The starting design was a 94-residue minibinder that lay against the target mainly through its first two helices, with a small contribution from helix 4. The target was a DDE_Tnp_1-associated protein, or possibly one domain of it, from an unclassified Candidatus Kentron.

Target sequence: MNTDLVSILSTVKDPRTDRNKLYPLPEILLLCISAVLSGADGWKSIAEFGHTKLDWLRKFLEFKNGIPSEDCIAWVIARLDSIEFQKCFTEVSPFSARH

Starting binder: EEEEEEELLSPKKVELVFELFEKLVDALQKTKSEETRRIISVLLLVIIPFEYMKKEYLEKMAKLLEETMKKVDPKYRRVLEILYKTVKREIEKQ

In silico complex, binder last:
């Protein structure tokens, strides 16, 4: 079950460059999912969840550099939000016409 | 070509995705901070591969979204409406 989750997360396209990927996107996504489903509320709580549960998270992904700072998590989420928000407007309007 | 994309998800993965969707929608209703609601909204938009889901599950998702939109503060309704439109569009493709 959790192995299947990792495979799904690995399909999410990472908009960042390779040089800025100390924390792979699947790791950030797994952290955020696990934290919010466990009741974490806010960026700080998500980062604290990661530090507390790092050994558990490492059962699924390497987390070579540990847990990113709350600022790093927030920046990644904001970047994804901007991209996905733009996609939603595009698909509602002229999706078929543009390809 | 379209069949190749639709064959990325096994039945186990389809079930996992639906369970994840349900849990994230539930968490969206329970979370108190706007920052966490934003996180959950992004997660729902980014990690749920609607285009690879079977019609049966898309219909379940649409029903859940419809029911949830009736319960929530109007502020949360917009992301649910976006998701609902996305799900309905995928149903129409199948």
């Amino acid at each position: 079950m959790n192995t299947d989750l990792v495979s799904i997360l690995s399909t999410v396209k990472d908009p960042r460059t390779d040089r800025n990927k100390l924390y792979p996107l699947p790791e950030i996504l797994l952290l955020c999912i696990s934290a919010v489903l466990s009741g974490a509320d806010g960026w700080k709580s998500i980062a604290e969840f990661g530090h507390t549960k790092l050994d558990w998270l490492r059962k699924f992904l390497e987390f070579k550099n540990g847990i990113p700072s709350e600022d790093c998590i927030a920046w990644v989420i904001a970047r994804l939000d901007s991209i996905e928000f733009q996609k939603c407007f595009t698909e509602v309007s002229p999706f078929s016409a543009r390809h | 070509e379209e069949e190749e994309e639709e064959e990325l998800l096994s039945p186990k993965k389809v079930e996992l995705v639906f369970e994840l969707f349900e849990k994230l929608v539930d968490a969206l209703q329970k979370t108190k901070s706007e920052e966490t609601r934003r996180i959950i909204s992004v997660l729902l938009l980014v990690i749920i591969p609607f285009e690879y889901m079977k019609k049966e599950y898309l219909e379940k998702m649409a029903k859940l979204l419809e029911e949830t939109m009736k319960k929530v503060d109007p502020k949360y309704r917009r992301v649910l409406e976006i998701l609902y439109k996305t799900v309905k569009r995928e149903i129409e493709k199948q």

Binder helix 2 covered a hydrophobic surface including target Ile33, Val36, Trp43 and Leu80, bordered by target Asp41, Asp81 and Glu84. Helix 1 ran from target Asp4 and Ile8 to Leu37. All structures and outcomes here are computed predictions, unverified by experiment. Each design introduced mutations into the best binder so far, called the working design.

## Design 1: Ile39→Thr

Ile39, in helix 2, rested against target Trp43 and Ile46. The Thr variant looked like a better binder than the start in the model and became the working design. Thr39 touched target Cys32 and Ile77 and hydrogen-bonded to target Trp43, suggesting that this spot suits a small side chain combining packing with a hydroxyl.

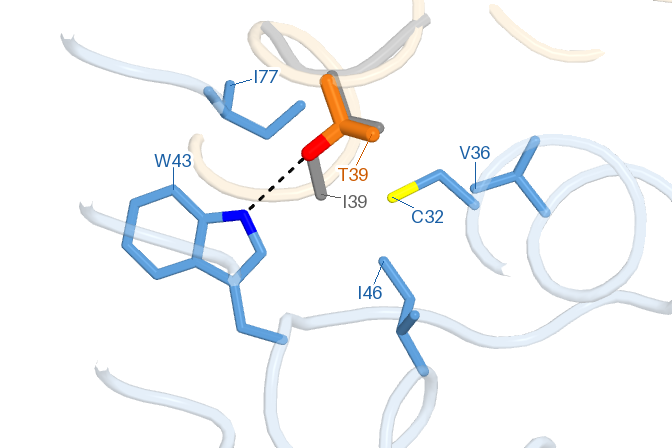
Ile39→Thr near target Cys32, Trp43 and Ile77, with the old side chain gray, the new one orange and target residues blue. Throughout, dashed lines are the polar contacts of just the one model drawn; the discussion ignores those that don't recur across predictions.

## Design 2: Leu9→Phe + Ala27→Arg + Val46→Met

Loop residue Leu9 had no lasting contact, Ala27 in helix 1 grazed target Leu37, and Val46 in helix 2 met target Val12 and Glu84. The modelled interface was plausibly more stable afterward, and all three mutations were kept.

Phe9 reached target Thr11, while Met46 added target Pro15, Leu25 and Leu80. Arg27 formed a salt bridge with target Asp41 and hydrogen bonds to the target backbone at Val36 and Ala40, although binder Ser33 lost its bonds to that aspartate. Longer reach probably helped, but no single mutation can be credited.

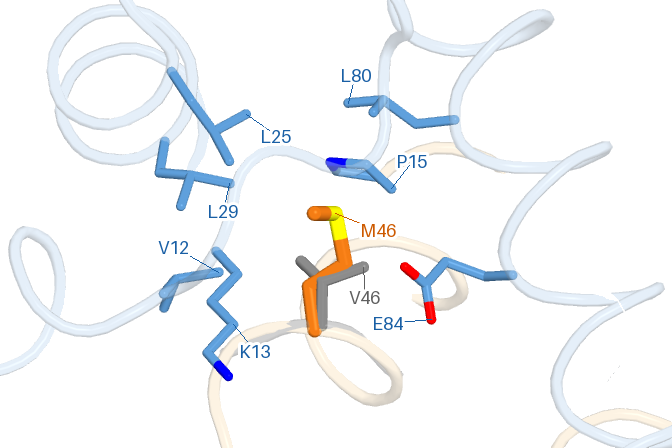
Val46→Met among target Val12, Pro15, Leu25, Leu80 and Glu84.

## Design 3: Phe9→Leu + Lys13→Gln + Arg27→Gln

Phe9 touched target Thr11, and Arg27 held target Asp41. Lys13, in helix 1, lay against target Asp4 and Ile8 and hydrogen-bonded to target Ser7. The predicted interface was likely worse than the working design's. Leu9 lost contact, Gln13 hardly reached the target, and Gln27 kept only target Val36. Removing positive charges beside aspartates may have contributed.

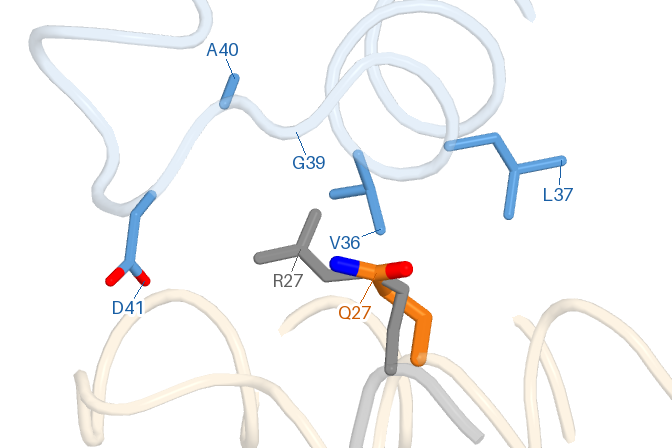
Arg27→Gln beside target Val36, Ala40 and Asp41.

## Design 4: Lys23→Phe + Arg38→Asp

Lys23 in helix 1 touched target Leu37. Arg38 in helix 2 lay across target Trp43, Ile77 and Ala78 and paired with target Asp81. The predicted effect on binding was strongly negative, and the binder could not be placed reliably. Turning a salt bridge into repulsion is a plausible cause, though Phe23 may share the blame.

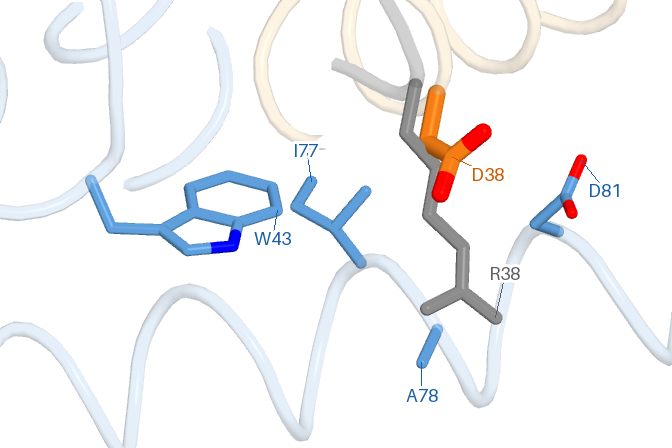
Arg38→Asp near target Trp43, Ala78 and Asp81.

## Design 5: Glu35→Phe + Thr36→Lys + Leu45→Asn

Along helix 2, Glu35 hydrogen-bonded to the backbone of target Trp43, Thr36 bonded to target Asp41 and the Gly42 backbone, and Leu45 touched target Glu84. For predicted binding, this was a large step backward. No dependable pose emerged, perhaps because bulkier residues disrupted the hydrogen bonds at the start of the helix.

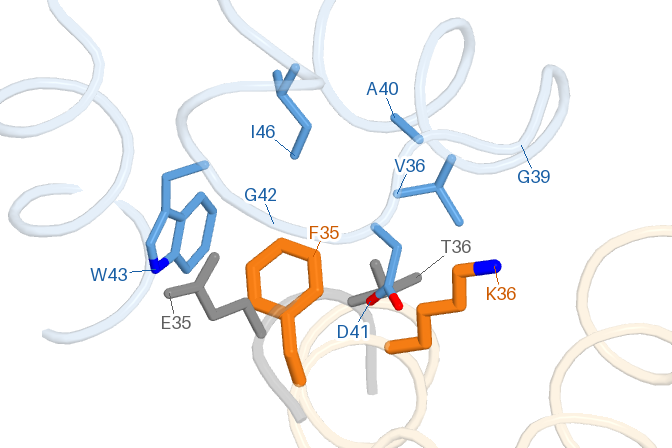
Glu35→Phe + Thr36→Lys by target Asp41, Gly42 and Trp43.

## Design 6: Ser33→Asn

Ser33, in the loop before helix 2, leaned on target Asp41. The variant looked like neither a better nor a worse binder in the model and was not kept. Asn33 made the same contact, so either small polar residue seemed adequate.

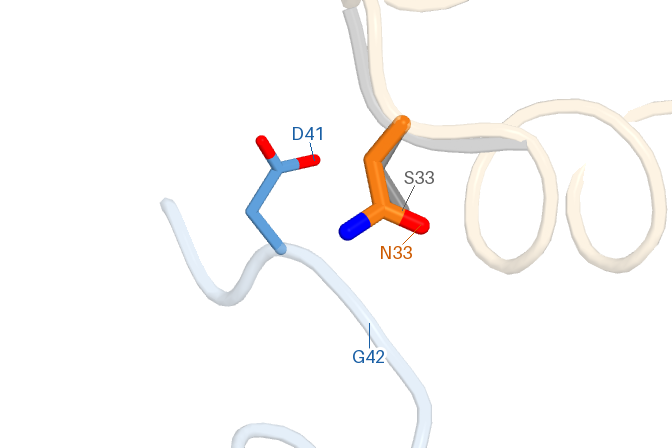
Ser33→Asn next to target Asp41 and Gly42.

## Design 7: Leu45→Ile

Leu45 sat against target Glu84. The computed interface was plausibly as stable as before, and Leu stayed. Ile45 preserved that contact, suggesting little preference between these similarly sized hydrophobic residues.

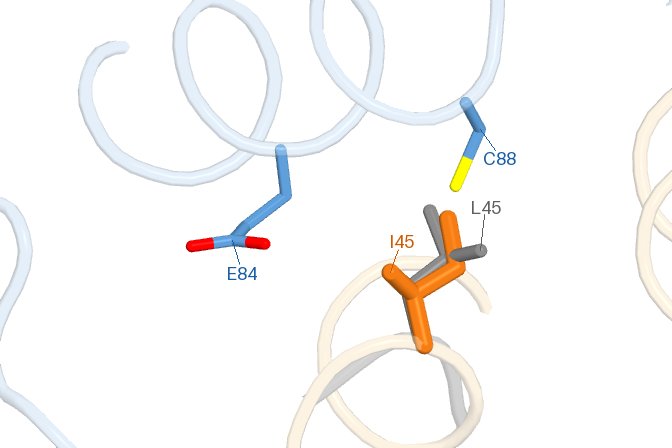
Leu45→Ile near target Glu84 and Cys88.

## Design 8: Lys13→Leu + Arg38→Asn

Lys13 bonded to target Ser7, and Arg38 paired with target Asp81. The modelled interface likely fell short of the working design's. Leu13 still met target Asp4 and Ile8 but could not hydrogen-bond, while the short, neutral Asn38 only brushed target Ile77. Either lost polar interaction could explain the decline.

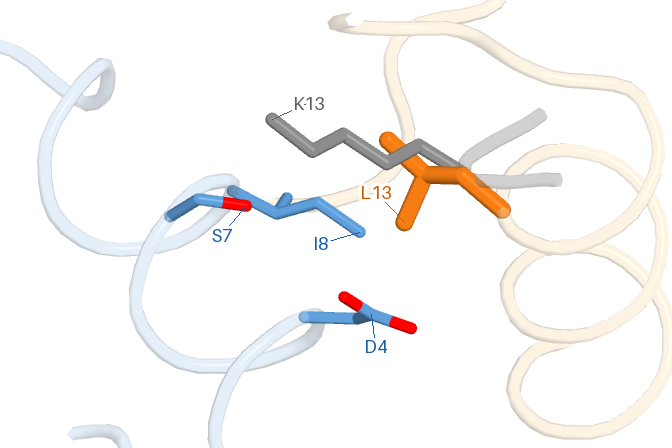
Lys13→Leu beside target Asp4, Ser7 and Ile8.

## Design 9: Leu24→Ile + Thr36→Asn

Leu24 in helix 1 touched target Leu37, while Thr36 met target Val36 and bonded to target Asp41 and Gly42. The expected effect on binding was sharply negative, with no trustworthy pose. Asn may lack the geometry to replace the threonine hydroxyl, or β-branched Ile may have disturbed helix 1.

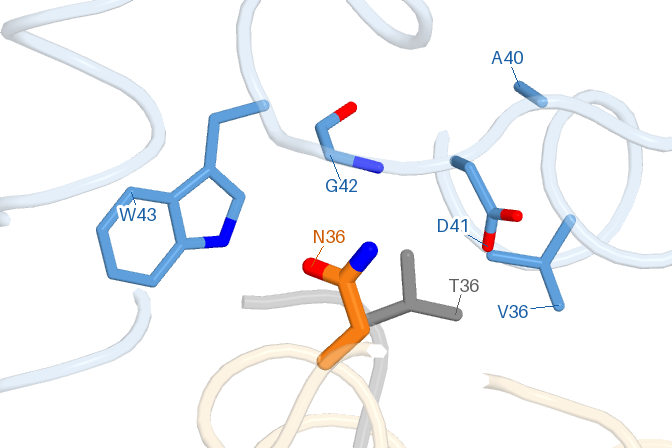
Thr36→Asn overlaid on the working design's pose, near target Val36, Asp41 and Gly42.

## Design 10: Arg78→Met

Arg78, in helix 4, only skimmed target Phe89. In predicted binding, Met was neither a gain nor a loss, so Arg remained. Met78 settled against target Phe85, a reasonable hydrophobic match that apparently added little overall.

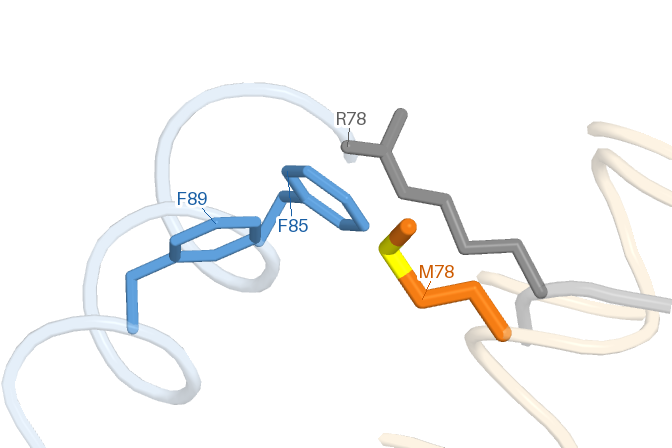
Arg78→Met by target Phe85 and Phe89.

## Design 11: Leu24→Ile + Thr39→Asp + Leu43→Phe

Leu24 touched target Leu37, Thr39 bonded to target Trp43, and Leu43 in helix 2 covered target Cys32 and Ile33. The variant looked like a far worse binder in the model, which found no convincing placement. Burying a charge at 39 and crowding position 43 are both plausible causes, and Ile24 cannot be excluded.

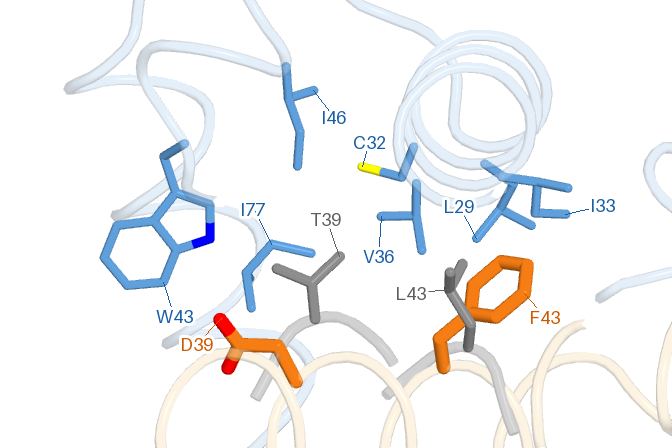
Thr39→Asp + Leu43→Phe overlaid on the working design's pose, among target Cys32, Ile33 and Trp43.

## Design 12: Phe9→Trp + Lys13→Phe

Phe9 rested on target Thr11, and Lys13 contacted target Asp4, Ser7 and Ile8. The predicted interface was plausibly less stable afterward. Trp9 found no steady partner, Phe13 lost the bond to target Ser7, and binder Lys12 lost its salt bridge to target Asp4. Extra aromatic bulk seemed a poor substitute for those interactions.

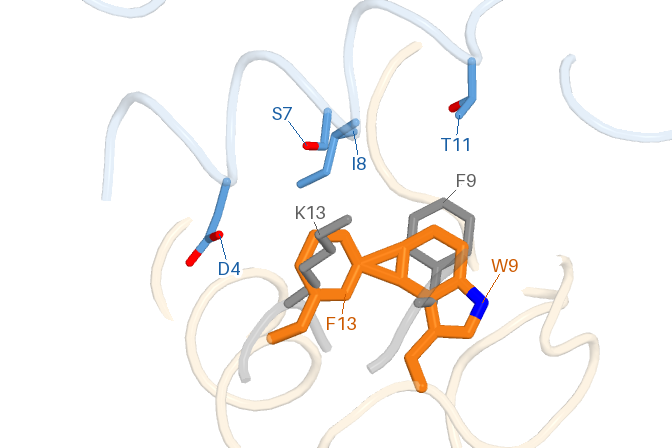
Phe9→Trp + Lys13→Phe along target Asp4, Ser7, Ile8 and Thr11.

## Design 13: Thr36→Arg

Thr36 hydrogen-bonded to target Asp41 and the Gly42 backbone. With this mutation alone, the computed interface was likely far worse. Arg36 touched target Asp41 but made neither those bonds nor a salt bridge, and distant contacts with target Thr11 disappeared. A short, well-placed hydroxyl apparently mattered more here than complementary charge.

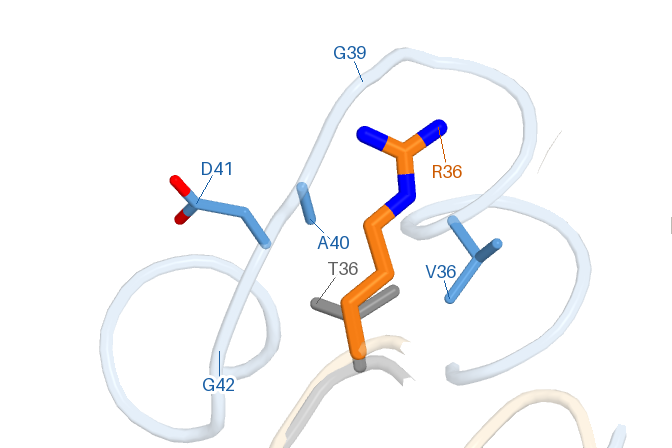
Thr36→Arg against target Val36, Asp41 and Gly42.

## Design 14: Ile82→His + Ile91→Leu

In helix 4, Ile82 touched target Phe85 and Cys88, while Ile91 had no consistent target contact. The predicted effect on binding was positive, and both mutations entered the working design.

His82 stayed on target Cys88 and hydrogen-bonded to target Glu91. Binder Lys75 also gained a salt bridge to target Asp81 and contact with target Phe85. Helix 4 thus seemed better engaged, though Leu91, still off the interface, may have helped indirectly.

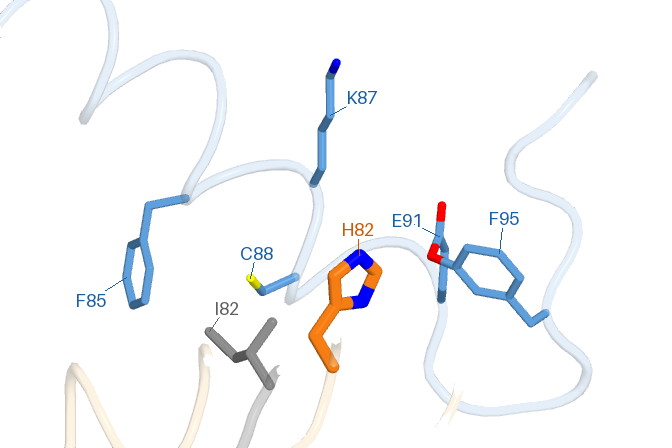
Ile82→His near target Phe85, Cys88 and Glu91.

## Design 15: His82→Asn

His82 spanned target Cys88 and Glu91. For expected binding, Asn was a step back from the working design. It scarcely reached target Cys88 and lost the bond to target Glu91, while binder Lys75 and Val79 lost their contacts too. The histidine ring probably supplied reach and packing that a shorter amide could not.

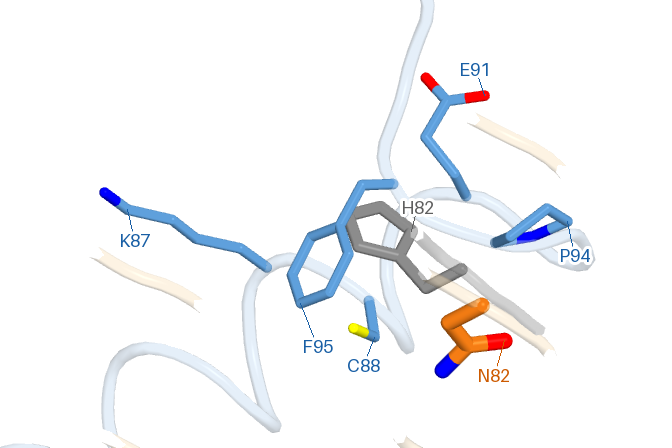
His82→Asn beside target Cys88 and Glu91.

## Design 16: Leu16→Trp + Leu43→Glu

Leu16 in helix 1 lay on target Asp4, Leu5 and Ile8, and Leu43 on target Cys32 and Ile33. The variant looked like a worse binder in the prediction. Both new residues kept those partners, and Glu43 even bonded to the target backbone at Ile33, but binder Leu8 and Phe9 came away. Burying a carboxylate was probably costly, and Trp16 may have displaced the nearby loop.

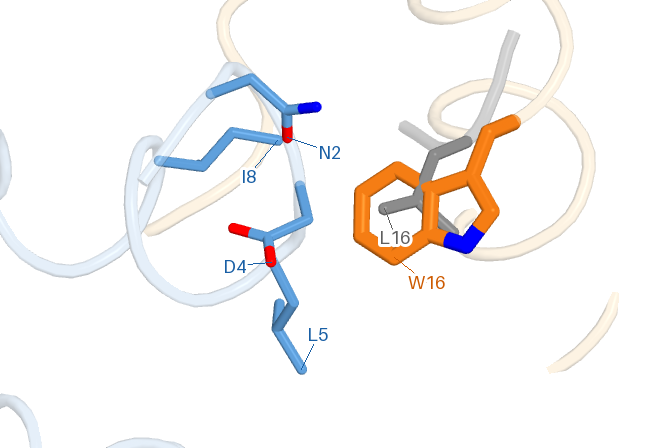
Leu16→Trp over target Asp4, Leu5 and Ile8.

## Design 17: Phe9→Tyr + Lys23→Leu + Val79→Leu

Phe9 touched target Ile8 and Thr11, Lys23 met target Leu37, and Val79 in helix 4 met target Phe85. The modelled interface was plausibly less stable afterward. Leu23 kept its contact, but Tyr9 and Leu79 lost theirs, and binder Lys75 released target Asp81 and Phe85. Slightly larger side chains may have fitted poorly at 9 or 79, though the contacts do not show why.

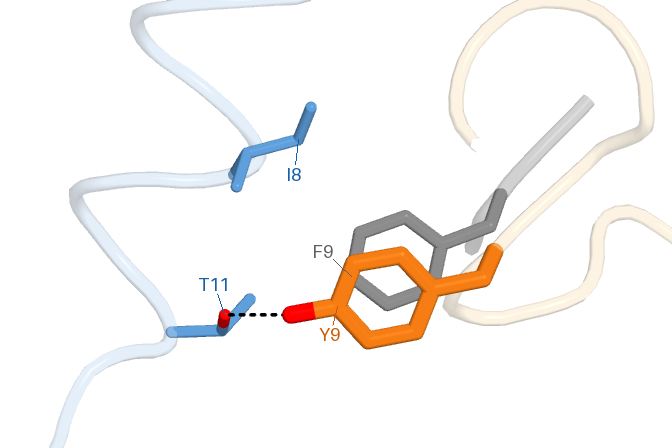
Phe9→Tyr next to target Ile8 and Thr11.

## What the predictions favor

Design 14 was the best overall, with a confidently modelled interface and far better predicted binding than the start. It carried Leu9→Phe + Ala27→Arg + Ile39→Thr + Val46→Met + Ile82→His + Ile91→Leu.

Final binder: EEEEEEELFSPKKVELVFELFEKLVDRLQKTKSEETRRTISVLLLMIIPFEYMKKEYLEKMAKLLEETMKKVDPKYRRVLEHLYKTVKRELEKQ

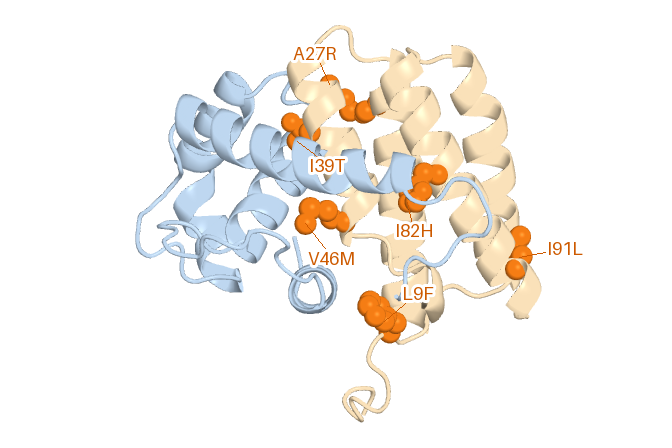
The final complex, with the target pale blue, the binder pale orange and side chains that differ from the start as orange spheres.

The predictions favor a hydrophobic center on binder helix 2, formed by Ile40, Val42, Leu43, Met46 and Ile47, with precisely placed hydrogen bonds around it. Single mutations gave the clearest support for Thr36 against target Asp41 and Gly42, Thr39 against target Trp43, and His82 against target Glu91.

Combined mutations suggest, less firmly, long positive side chains at binder positions 13, 27 and 38, facing target Asp4, Asp41 and Asp81 respectively, and Phe at position 9. Binder positions 33, 45 and 78 tolerated the single substitutions tried.

The predictions argue against a long side chain at binder position 36 or a short amide at 82. They probably also disfavor acids at 38, 39 or 43, neutral replacements for Lys13, and rings larger than Phe at 9.